Antibody Fv design against a Paracoccus denitrificans TUDOR domain protein

The site posed a problem of mixed chemistry: basic and acidic side chains lay among small nonpolar ones, mostly on loops and near the ends of the chain. A binder had to cover this surface without leaving charges or backbone groups buried and unpaired. The target was the hypervirulence associated protein TUDOR domain-containing protein from Paracoccus denitrificans, possibly a single domain of it, and the binder was an antibody Fv.

Target sequence: MARRFKVGDHVRWNSEAGRVSGTIIAVHASDFDYKGHTHRATADDPQYEIKSDKTDHIAAHKGSALDLA

Starting heavy-chain and light-chain sequences: VH: QVQLVQSGAEVKKPGASVKVSCKASGYPFKELSTHWVRQAPGQGLEWIGEFRLINGRTNYNEKFKSKATMTVDTSTNTAYMELSSLRSEDTAVYYCASDPDDKTDVDDVYWGQGTLVTVSS VL: DIQMTQSPSSLSASVGDRVTITCSASSSDVQIYWYQQKPGKAPKLLIYDTSKLGSGVPSRFSGSGSGTDYTFTISSLQPEDIATYYCQQDLFYPVTFGQGTKVEIK

Predicted starting complex, target first:
């Protein structure tokens, strides 16, 4: 089972720019469209939207890609 | 095997403070998230806050932000919650509860036995 | 804050009956835990992540649901199941509990 996070949790993950961090702003427990692509999500394996600390970028990741920071 | 053992019952007068302790054993303390929950007599459960030891961050229920202060002592594997400016409506059983923050599959939550805090004049 | 509304607030049933408790969340996509609390005792986790059985929990307990509506079921009520049951969400801060459902044997 994927790690569970809450909206408002501060997390870090790997990006092309290196190890970056941000704040979870939403969770998806069902499939959703993101940047023109359908992303798979379930209640057991949700995806999270994260607002980057340093930019206006919003990323979408499964819990397995995230660490608490 | 994971155990949370809390300090004993307290009787306080209005305006006093109390510090409740919660000693963990049987799991690496720094890998736990520790919550504080209260239950007034005959009432439901009310979340006070969380101390996430993995990153050292705290999250308080806004209702309790000026009432409760959570701290930890990693040398003794003990979590603390201090309640200030006690009033009669703060009379409750106070629980600590912990779950592993280092696992991807958390199938249990460990609870202390509770600490009764009675506030009376 | 996410409001968790349990129904019913209390119930009385016979040994062997199927018991159903519902929990309604004020927002979609919550994660639901179900706890049992016997008088004078700390709560005990029964169901995590909406439908998964906690460690050492008897299989007569189950959970289901999605969106805003969640259900907790005892398939065959036993005398030792007399307790108050709470739902809890922990996806949003603050963590919130339902108000509880008291289950009695008639």

All structures and outcomes here were predicted by computation, and none was checked by experiment. Residues were numbered sequentially along each chain rather than by an antibody numbering scheme. Each variant was built on the current lead and compared with it. The first lead was the starting design, which could not be placed on the target with confidence.

Variant 1. Heavy-chain D99E lengthened an acidic side chain in CDR-H3, and light-chain D49W put a large aromatic ring in CDR-L2. Without a reliable starting pose, neither aspartate had known contacts. The pair ranked higher and became the current lead. Light-chain Trp49 lay against target Arg4, while heavy-chain Glu99 made no lasting contact. An indole is a good partner for arginine, which made the tryptophan a plausible contributor, but the two edits were never separated.

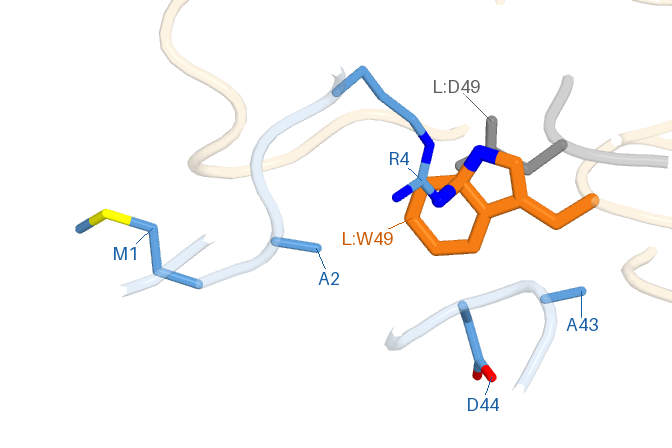
Light-chain D49W near target Arg4, Ala43 and Asp44, with the old side chain in gray, the new one in orange and target residues in blue. Here and below, any dashes link polar atoms that lie close in one sampled model; a bond that most other predictions lack is treated as absent in the text.

Variant 2. Light-chain Y93F removed the hydroxyl from a CDR-L3 tyrosine that rested on target Lys6 and hydrogen-bonded to target Asp9. This variant ranked far lower. No dependable pose remained. Since phenylalanine kept the ring, the result suggested that the hydroxyl's bond to the carboxylate was central to positioning the antibody.

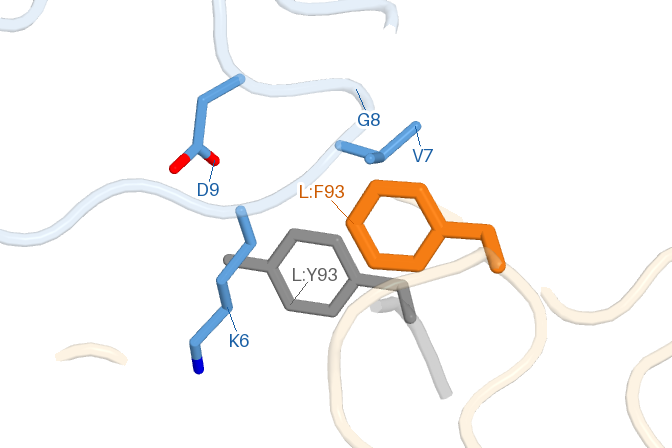
Light-chain Y93F beside target Lys6, Val7 and Asp9.

Variant 3. Light-chain L91R replaced a CDR-L3 leucine whose backbone hydrogen-bonded to that of target Val7 and whose side chain touched target Val27. The arginine version fell far down the ranking. Its placement on the target became uncertain. A long, charged side chain probably suited this nonpolar spot poorly, and nearby target Lys6 may have repelled it.

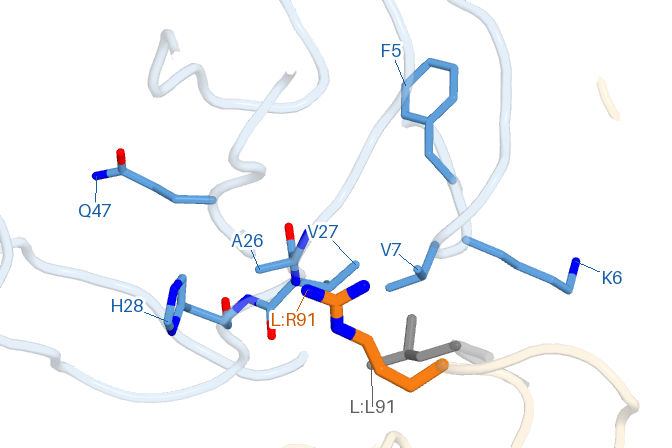
Light-chain L91R, overlaid on the earlier design's pose, with target Lys6, Val7 and Val27.

Variant 4. Heavy-chain K103L was combined with light-chain Y93T. The CDR-H3 lysine had only brushed target Met1 and Arg3, whereas the tyrosine engaged target Lys6 and Asp9. Together the edits ranked much lower, and the model could no longer settle on a pose. Threonine has a hydroxyl but lacks tyrosine's ring and reach. Given variant 2, that loss could have been enough, although the leucine's own effect remained unknown.

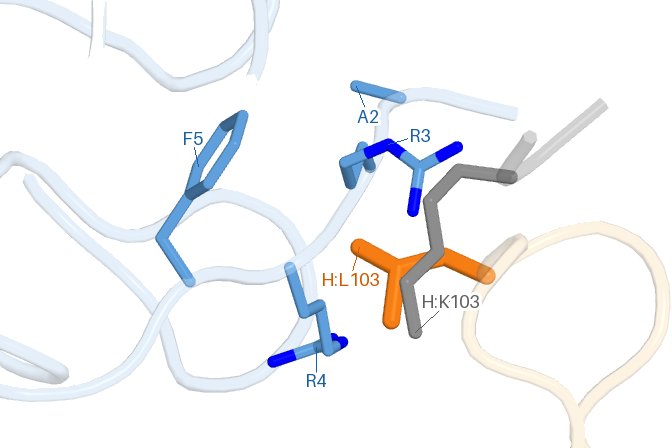
Heavy-chain K103L near target Ala2, Arg3 and Arg4.

Variant 5. Heavy-chain R52K exchanged one positive residue for another in CDR-H2. The arginine formed a salt bridge with target Asp9 and leaned on target Leu68, while lying close to the like charge of target Lys6. Lysine ranked far below the current lead and left no trustworthy pose. Charge alone was evidently insufficient. Arginine's longer reach and flat guanidinium group, which can donate several hydrogen bonds, probably mattered too.

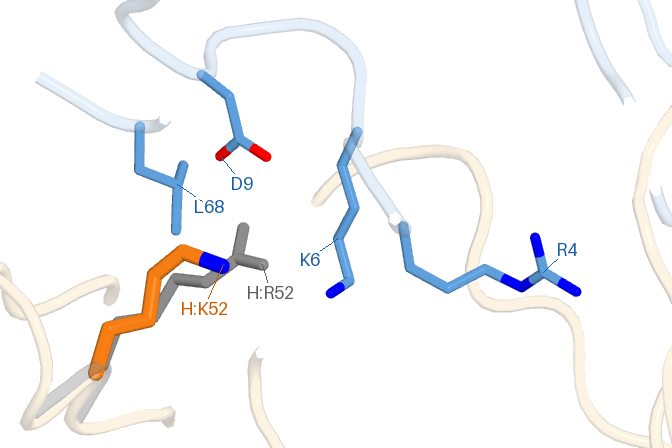
Heavy-chain R52K, overlaid on the earlier design's pose, with target Arg4, Lys6, Asp9 and Leu68.

Variant 6. Light-chain D29E added a methylene group to a CDR-L1 aspartate that just grazed target Ala29. The ranking was essentially unchanged, and the edit was not kept. Glutamate touched target Ala29 more fully and hydrogen-bonded to its backbone. The freedom lost in fixing a longer side chain may have offset those contacts.

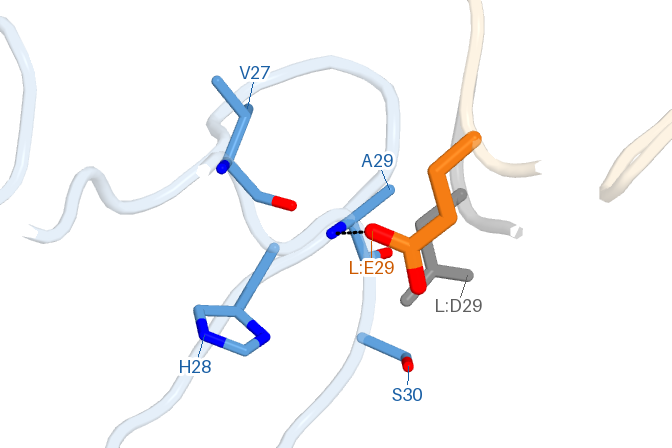
Light-chain D29E alongside target His28, Ala29 and Ser30.

Variant 7. Light-chain L91F put an aromatic ring in place of the leucine that paired with the backbone of target Val7 and touched target Val27. It ranked about level with the current lead, which stayed in place. Phenylalanine preserved both contacts and also reached target Ala29 and Pro46. However, heavy-chain Arg57 lost its packing against target His10, and light-chain Gln31 lost its packing against target Arg4. The site appeared to accept nonpolar bulk without rewarding it.

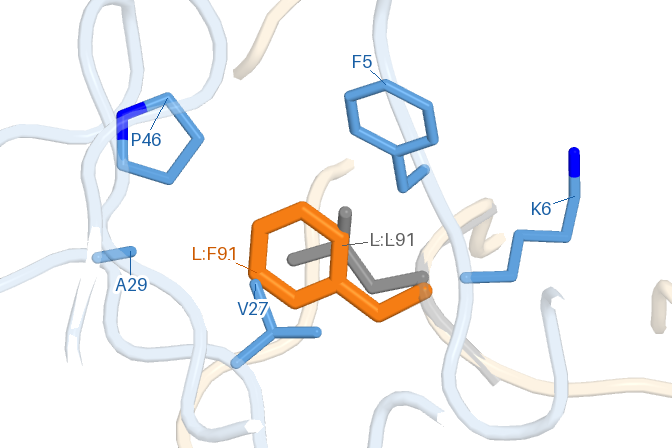
Light-chain L91F among target Val27, Ala29 and Pro46.

Variant 8. Light-chain L91V shortened the same leucine, next to target Val7 and Val27. Valine ranked higher and was carried forward. It retained the backbone hydrogen bond and the contact with target Val27, and light-chain Tyr93 now also packed against target Asp9. The two packing contacts lost with phenylalanine disappeared here as well, so their loss did not by itself decide the ranking. A compact, beta-branched residue may have favored the backbone pairing and let CDR-L3 sit more snugly.

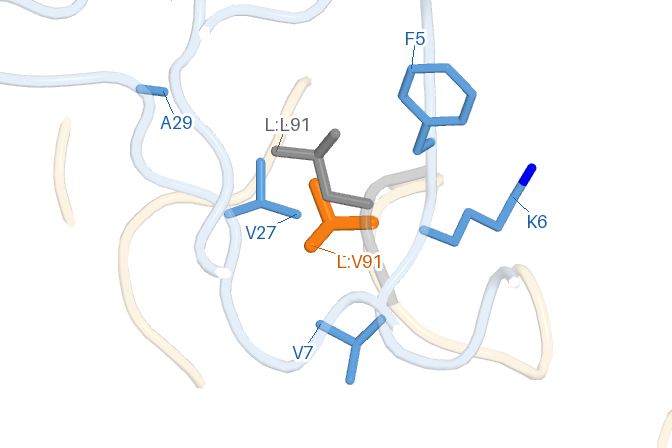
Light-chain L91V with target Lys6, Val7 and Val27.

Variant 9. Light-chain Y93E introduced an acid where tyrosine lay against target Lys6 and Asp9 and hydrogen-bonded to the latter. The result ranked far lower, with no convincing placement on the target. Glutamate might have paired with the lysine, but it removed the ring and the donor and brought a negative charge toward the aspartate. Like the earlier replacements, it pointed to a need for a hydroxyl held at tyrosine's reach.

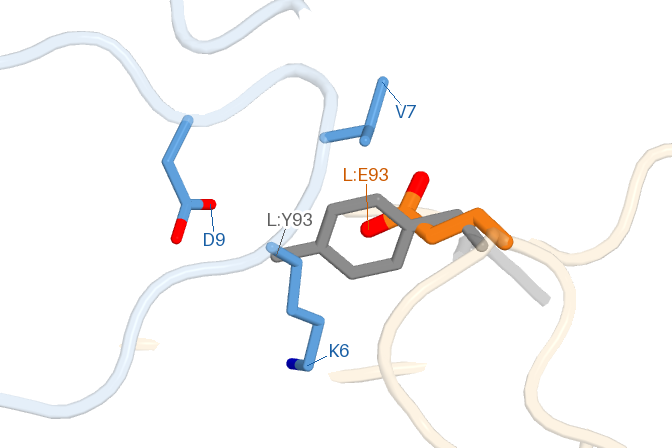
Light-chain Y93E next to target Lys6, Val7 and Asp9.

Variant 10. Light-chain Q31M/V91L replaced a CDR-L1 glutamine that hydrogen-bonded to target Arg4 and restored leucine where valine met target Val7 and Val27. The combination ranked lower. Light-chain Met31 only skimmed target Arg4, Ala29, Ala43 and Pro46. The leucine kept valine's contacts, but light-chain Tyr93 no longer packed against target Asp9. Undoing the gain of variant 8 could have explained the drop, so methionine could not be judged separately.

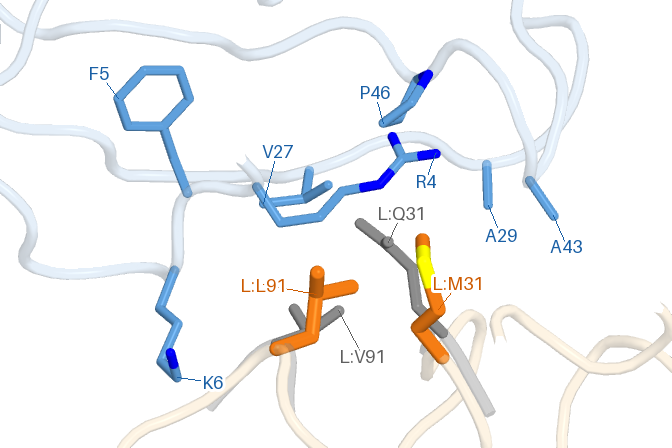
Light-chain Q31M/V91L with target Arg4, Val27, Ala29, Ala43 and Pro46.

Variant 11. Heavy-chain R52Y accompanied light-chain D90S. The arginine bonded to the backbone of target Arg4, paired with target Asp9 and touched target Leu68, still close to target Lys6. The CDR-L3 aspartate made only marginal contact with that lysine. This variant landed far lower in the ranking and had no reliable pose. Tyrosine could not reproduce the salt bridge, a likely cause, although removing an acid near the lysine may have contributed.

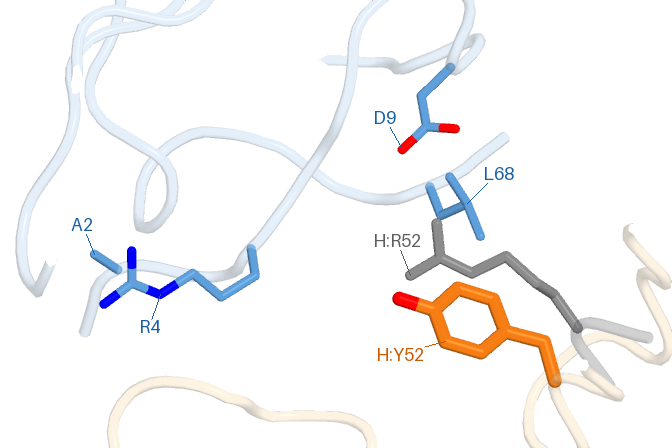
Heavy-chain R52Y near target Arg4, Asp9 and Leu68.

Variant 12. Heavy-chain P100H replaced a CDR-H3 proline that had no persistent contact with the target. It ranked higher and took over as the current lead. Histidine made no steady contact either, though heavy-chain Lys103 now packed against target Met1. The contacts did not clearly explain the gain; releasing proline's backbone constraint may have let the loop adjust.

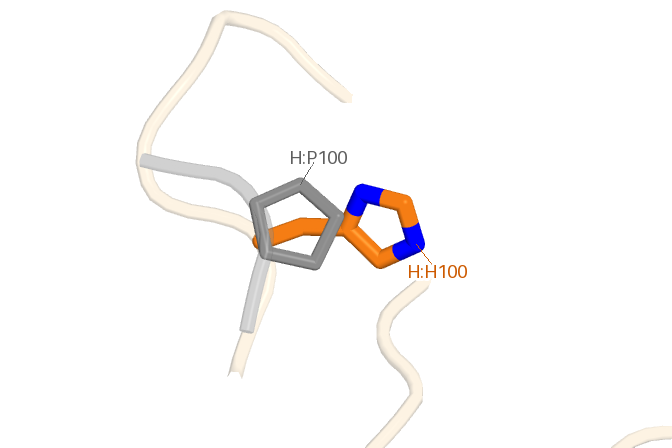
Heavy-chain P100H, with no target residue close enough to be drawn.

Variant 13. Light-chain Q31I placed a branched nonpolar side chain where glutamine hydrogen-bonded to target Arg4. This edit ranked far higher and was retained. Isoleucine gave up that bond and settled against target Ala29, Ala43 and Pro46. Heavy-chain Ile54 and Thr104 gained contacts with target Ala2 and Arg3, respectively, and light-chain Asp29 reached target His28. Meanwhile, heavy-chain Asp101 lost a backbone hydrogen bond to target Arg3, and heavy-chain Lys103 left target Met1. Covering the small hydrophobic patch was probably worth more than the glutamine's bond, and isoleucine seemed to fit it more firmly than flexible methionine had.

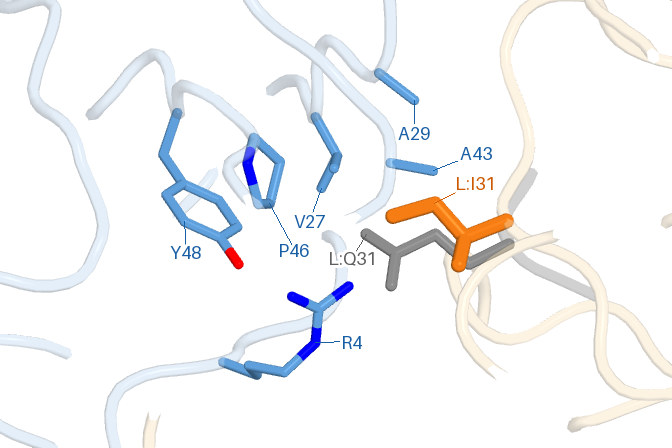
Light-chain Q31I with target Arg4, Ala29, Ala43 and Pro46.

Variant 14. Heavy-chain R52L/D101N removed two charges. The arginine engaged target Asp9, Leu68 and the backbone of target Arg4, while the CDR-H3 aspartate shared a backbone hydrogen bond with target Ala2. The pair ranked below the current lead. Leucine made only glancing contact with target Leu68, as did asparagine with target Met1 and Ala2. Heavy-chain Glu50 lost its salt bridge with target Lys6, and heavy-chain Ile54 and Asn55 stopped packing against target Ala2 and Leu68, respectively. CDR-H2 appeared to have loosened, but this variant alone could not show which edit was responsible.

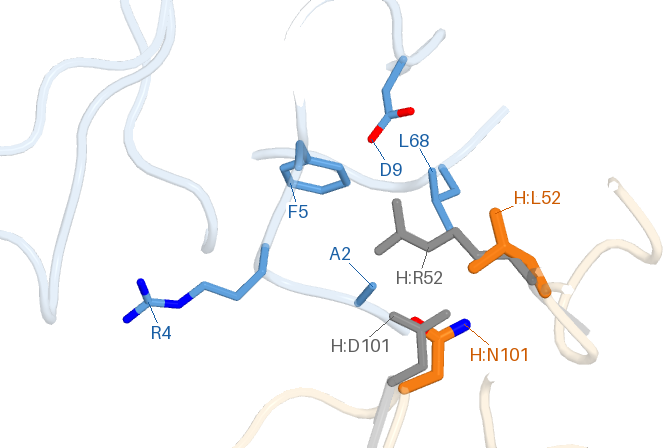
Heavy-chain R52L/D101N with target Ala2, Arg4, Asp9 and Leu68.

Variant 15. Heavy-chain R52L was made alone, again replacing the arginine that spanned target Arg4, Asp9 and Leu68. It too ranked lower. Leucine held no steady contact, and the heavy-chain Glu50 and Ile54 contacts were lost again, along with the bond from heavy-chain Asn55 to the backbone of target Ala69. Heavy-chain Thr104 picked up target Met1 and Ala2. Losing the arginine was thus enough to lower the rank, probably because it anchored CDR-H2. A pose survived, unlike with lysine or tyrosine, perhaps because this later lead had more support elsewhere.

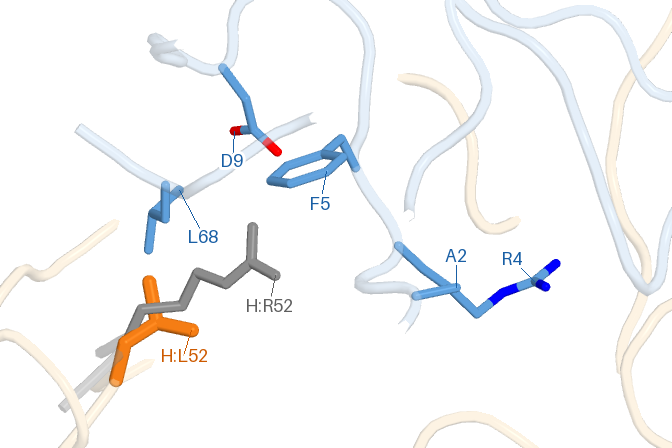
Heavy-chain R52L near target Arg4, Asp9 and Leu68.

Variant 16. Heavy-chain D107N neutralized a CDR-H3 aspartate that had no regular contact with the target. The ranking barely moved, so the current lead stood. Asparagine also stayed clear of the target, suggesting that this charge mattered little to the modelled interface.

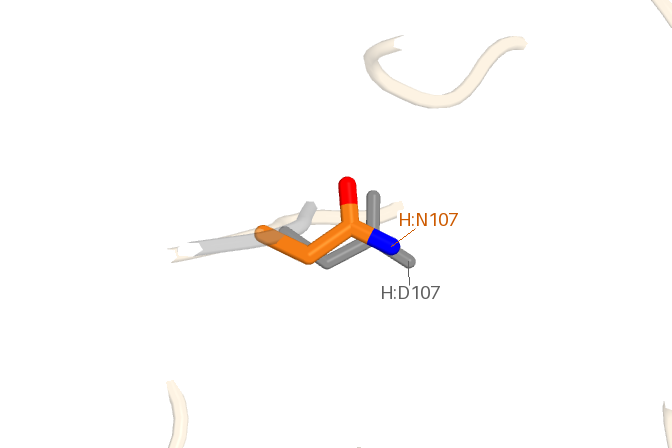
Heavy-chain D107N, with no target residue near enough to appear.

Variant 17. Heavy-chain V106D added a charge to CDR-H3 in place of a valine that made no sustained target contact. The variant ranked about the same and was not adopted. Aspartate found no partner on the target, which probably explained why so large a chemical change had so little effect.

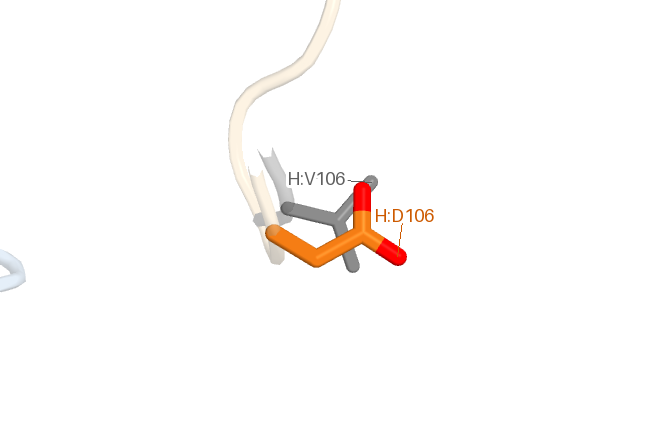
Heavy-chain V106D, with no target residue within drawing range.

The best design overall was variant 13, which carried heavy-chain D99E/P100H and light-chain Q31I/D49W/L91V. It ranked far higher than the start and had a confidently predicted interface.

Final sequences: VH: QVQLVQSGAEVKKPGASVKVSCKASGYPFKELSTHWVRQAPGQGLEWIGEFRLINGRTNYNEKFKSKATMTVDTSTNTAYMELSSLRSEDTAVYYCASEHDDKTDVDDVYWGQGTLVTVSS VL: DIQMTQSPSSLSASVGDRVTITCSASSSDVIIYWYQQKPGKAPKLLIYWTSKLGSGVPSRFSGSGSGTDYTFTISSLQPEDIATYYCQQDVFYPVTFGQGTKVEIK

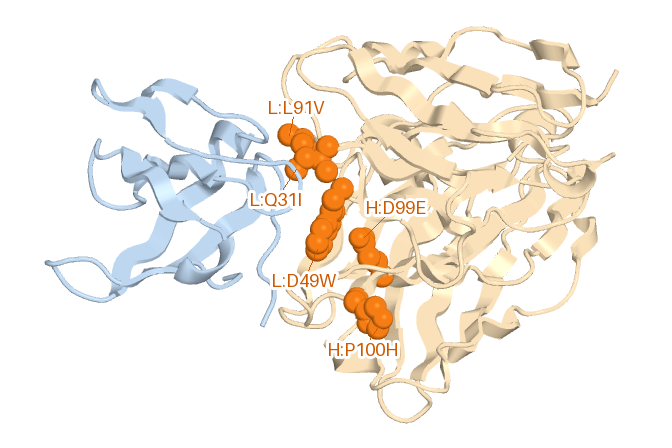
The whole final complex, with the target in pale blue, the binder in pale orange and the side chains that differ from the start as orange spheres.

The predictions favored a binder that met target Asp9 with two specific side chains: the hydroxyl of light-chain Tyr93 and the guanidinium of heavy-chain Arg52. Beside these, heavy-chain Glu50 and light-chain Asp90 formed salt bridges with target Lys6. At the neighboring nonpolar surface, compact branched residues ranked best. Light-chain Val91 touched target Val27 while pairing with the backbone of target Val7, and light-chain Ile31 covered target Ala29, Ala43 and Pro46.

Other contacts supported the modelled interface, though their individual worth was less clear. Light-chain Trp49 lay against target Arg4 and Asp44, light-chain Lys52 paired with that aspartate, and light-chain Asp29 bonded to the loop at target Ala29 and Ser30. Heavy-chain Ile54, Asp101 and Thr104 met the target's N-terminus, and heavy-chain Asn55 met its C-terminus.

The predictions argued against replacing light-chain Tyr93 or heavy-chain Arg52, even conservatively, and against arginine at light-chain position 91. Extra size at light-chain positions 29 and 91 added contacts without raising the rank, and the charge edits at heavy-chain positions 106 and 107 made little difference.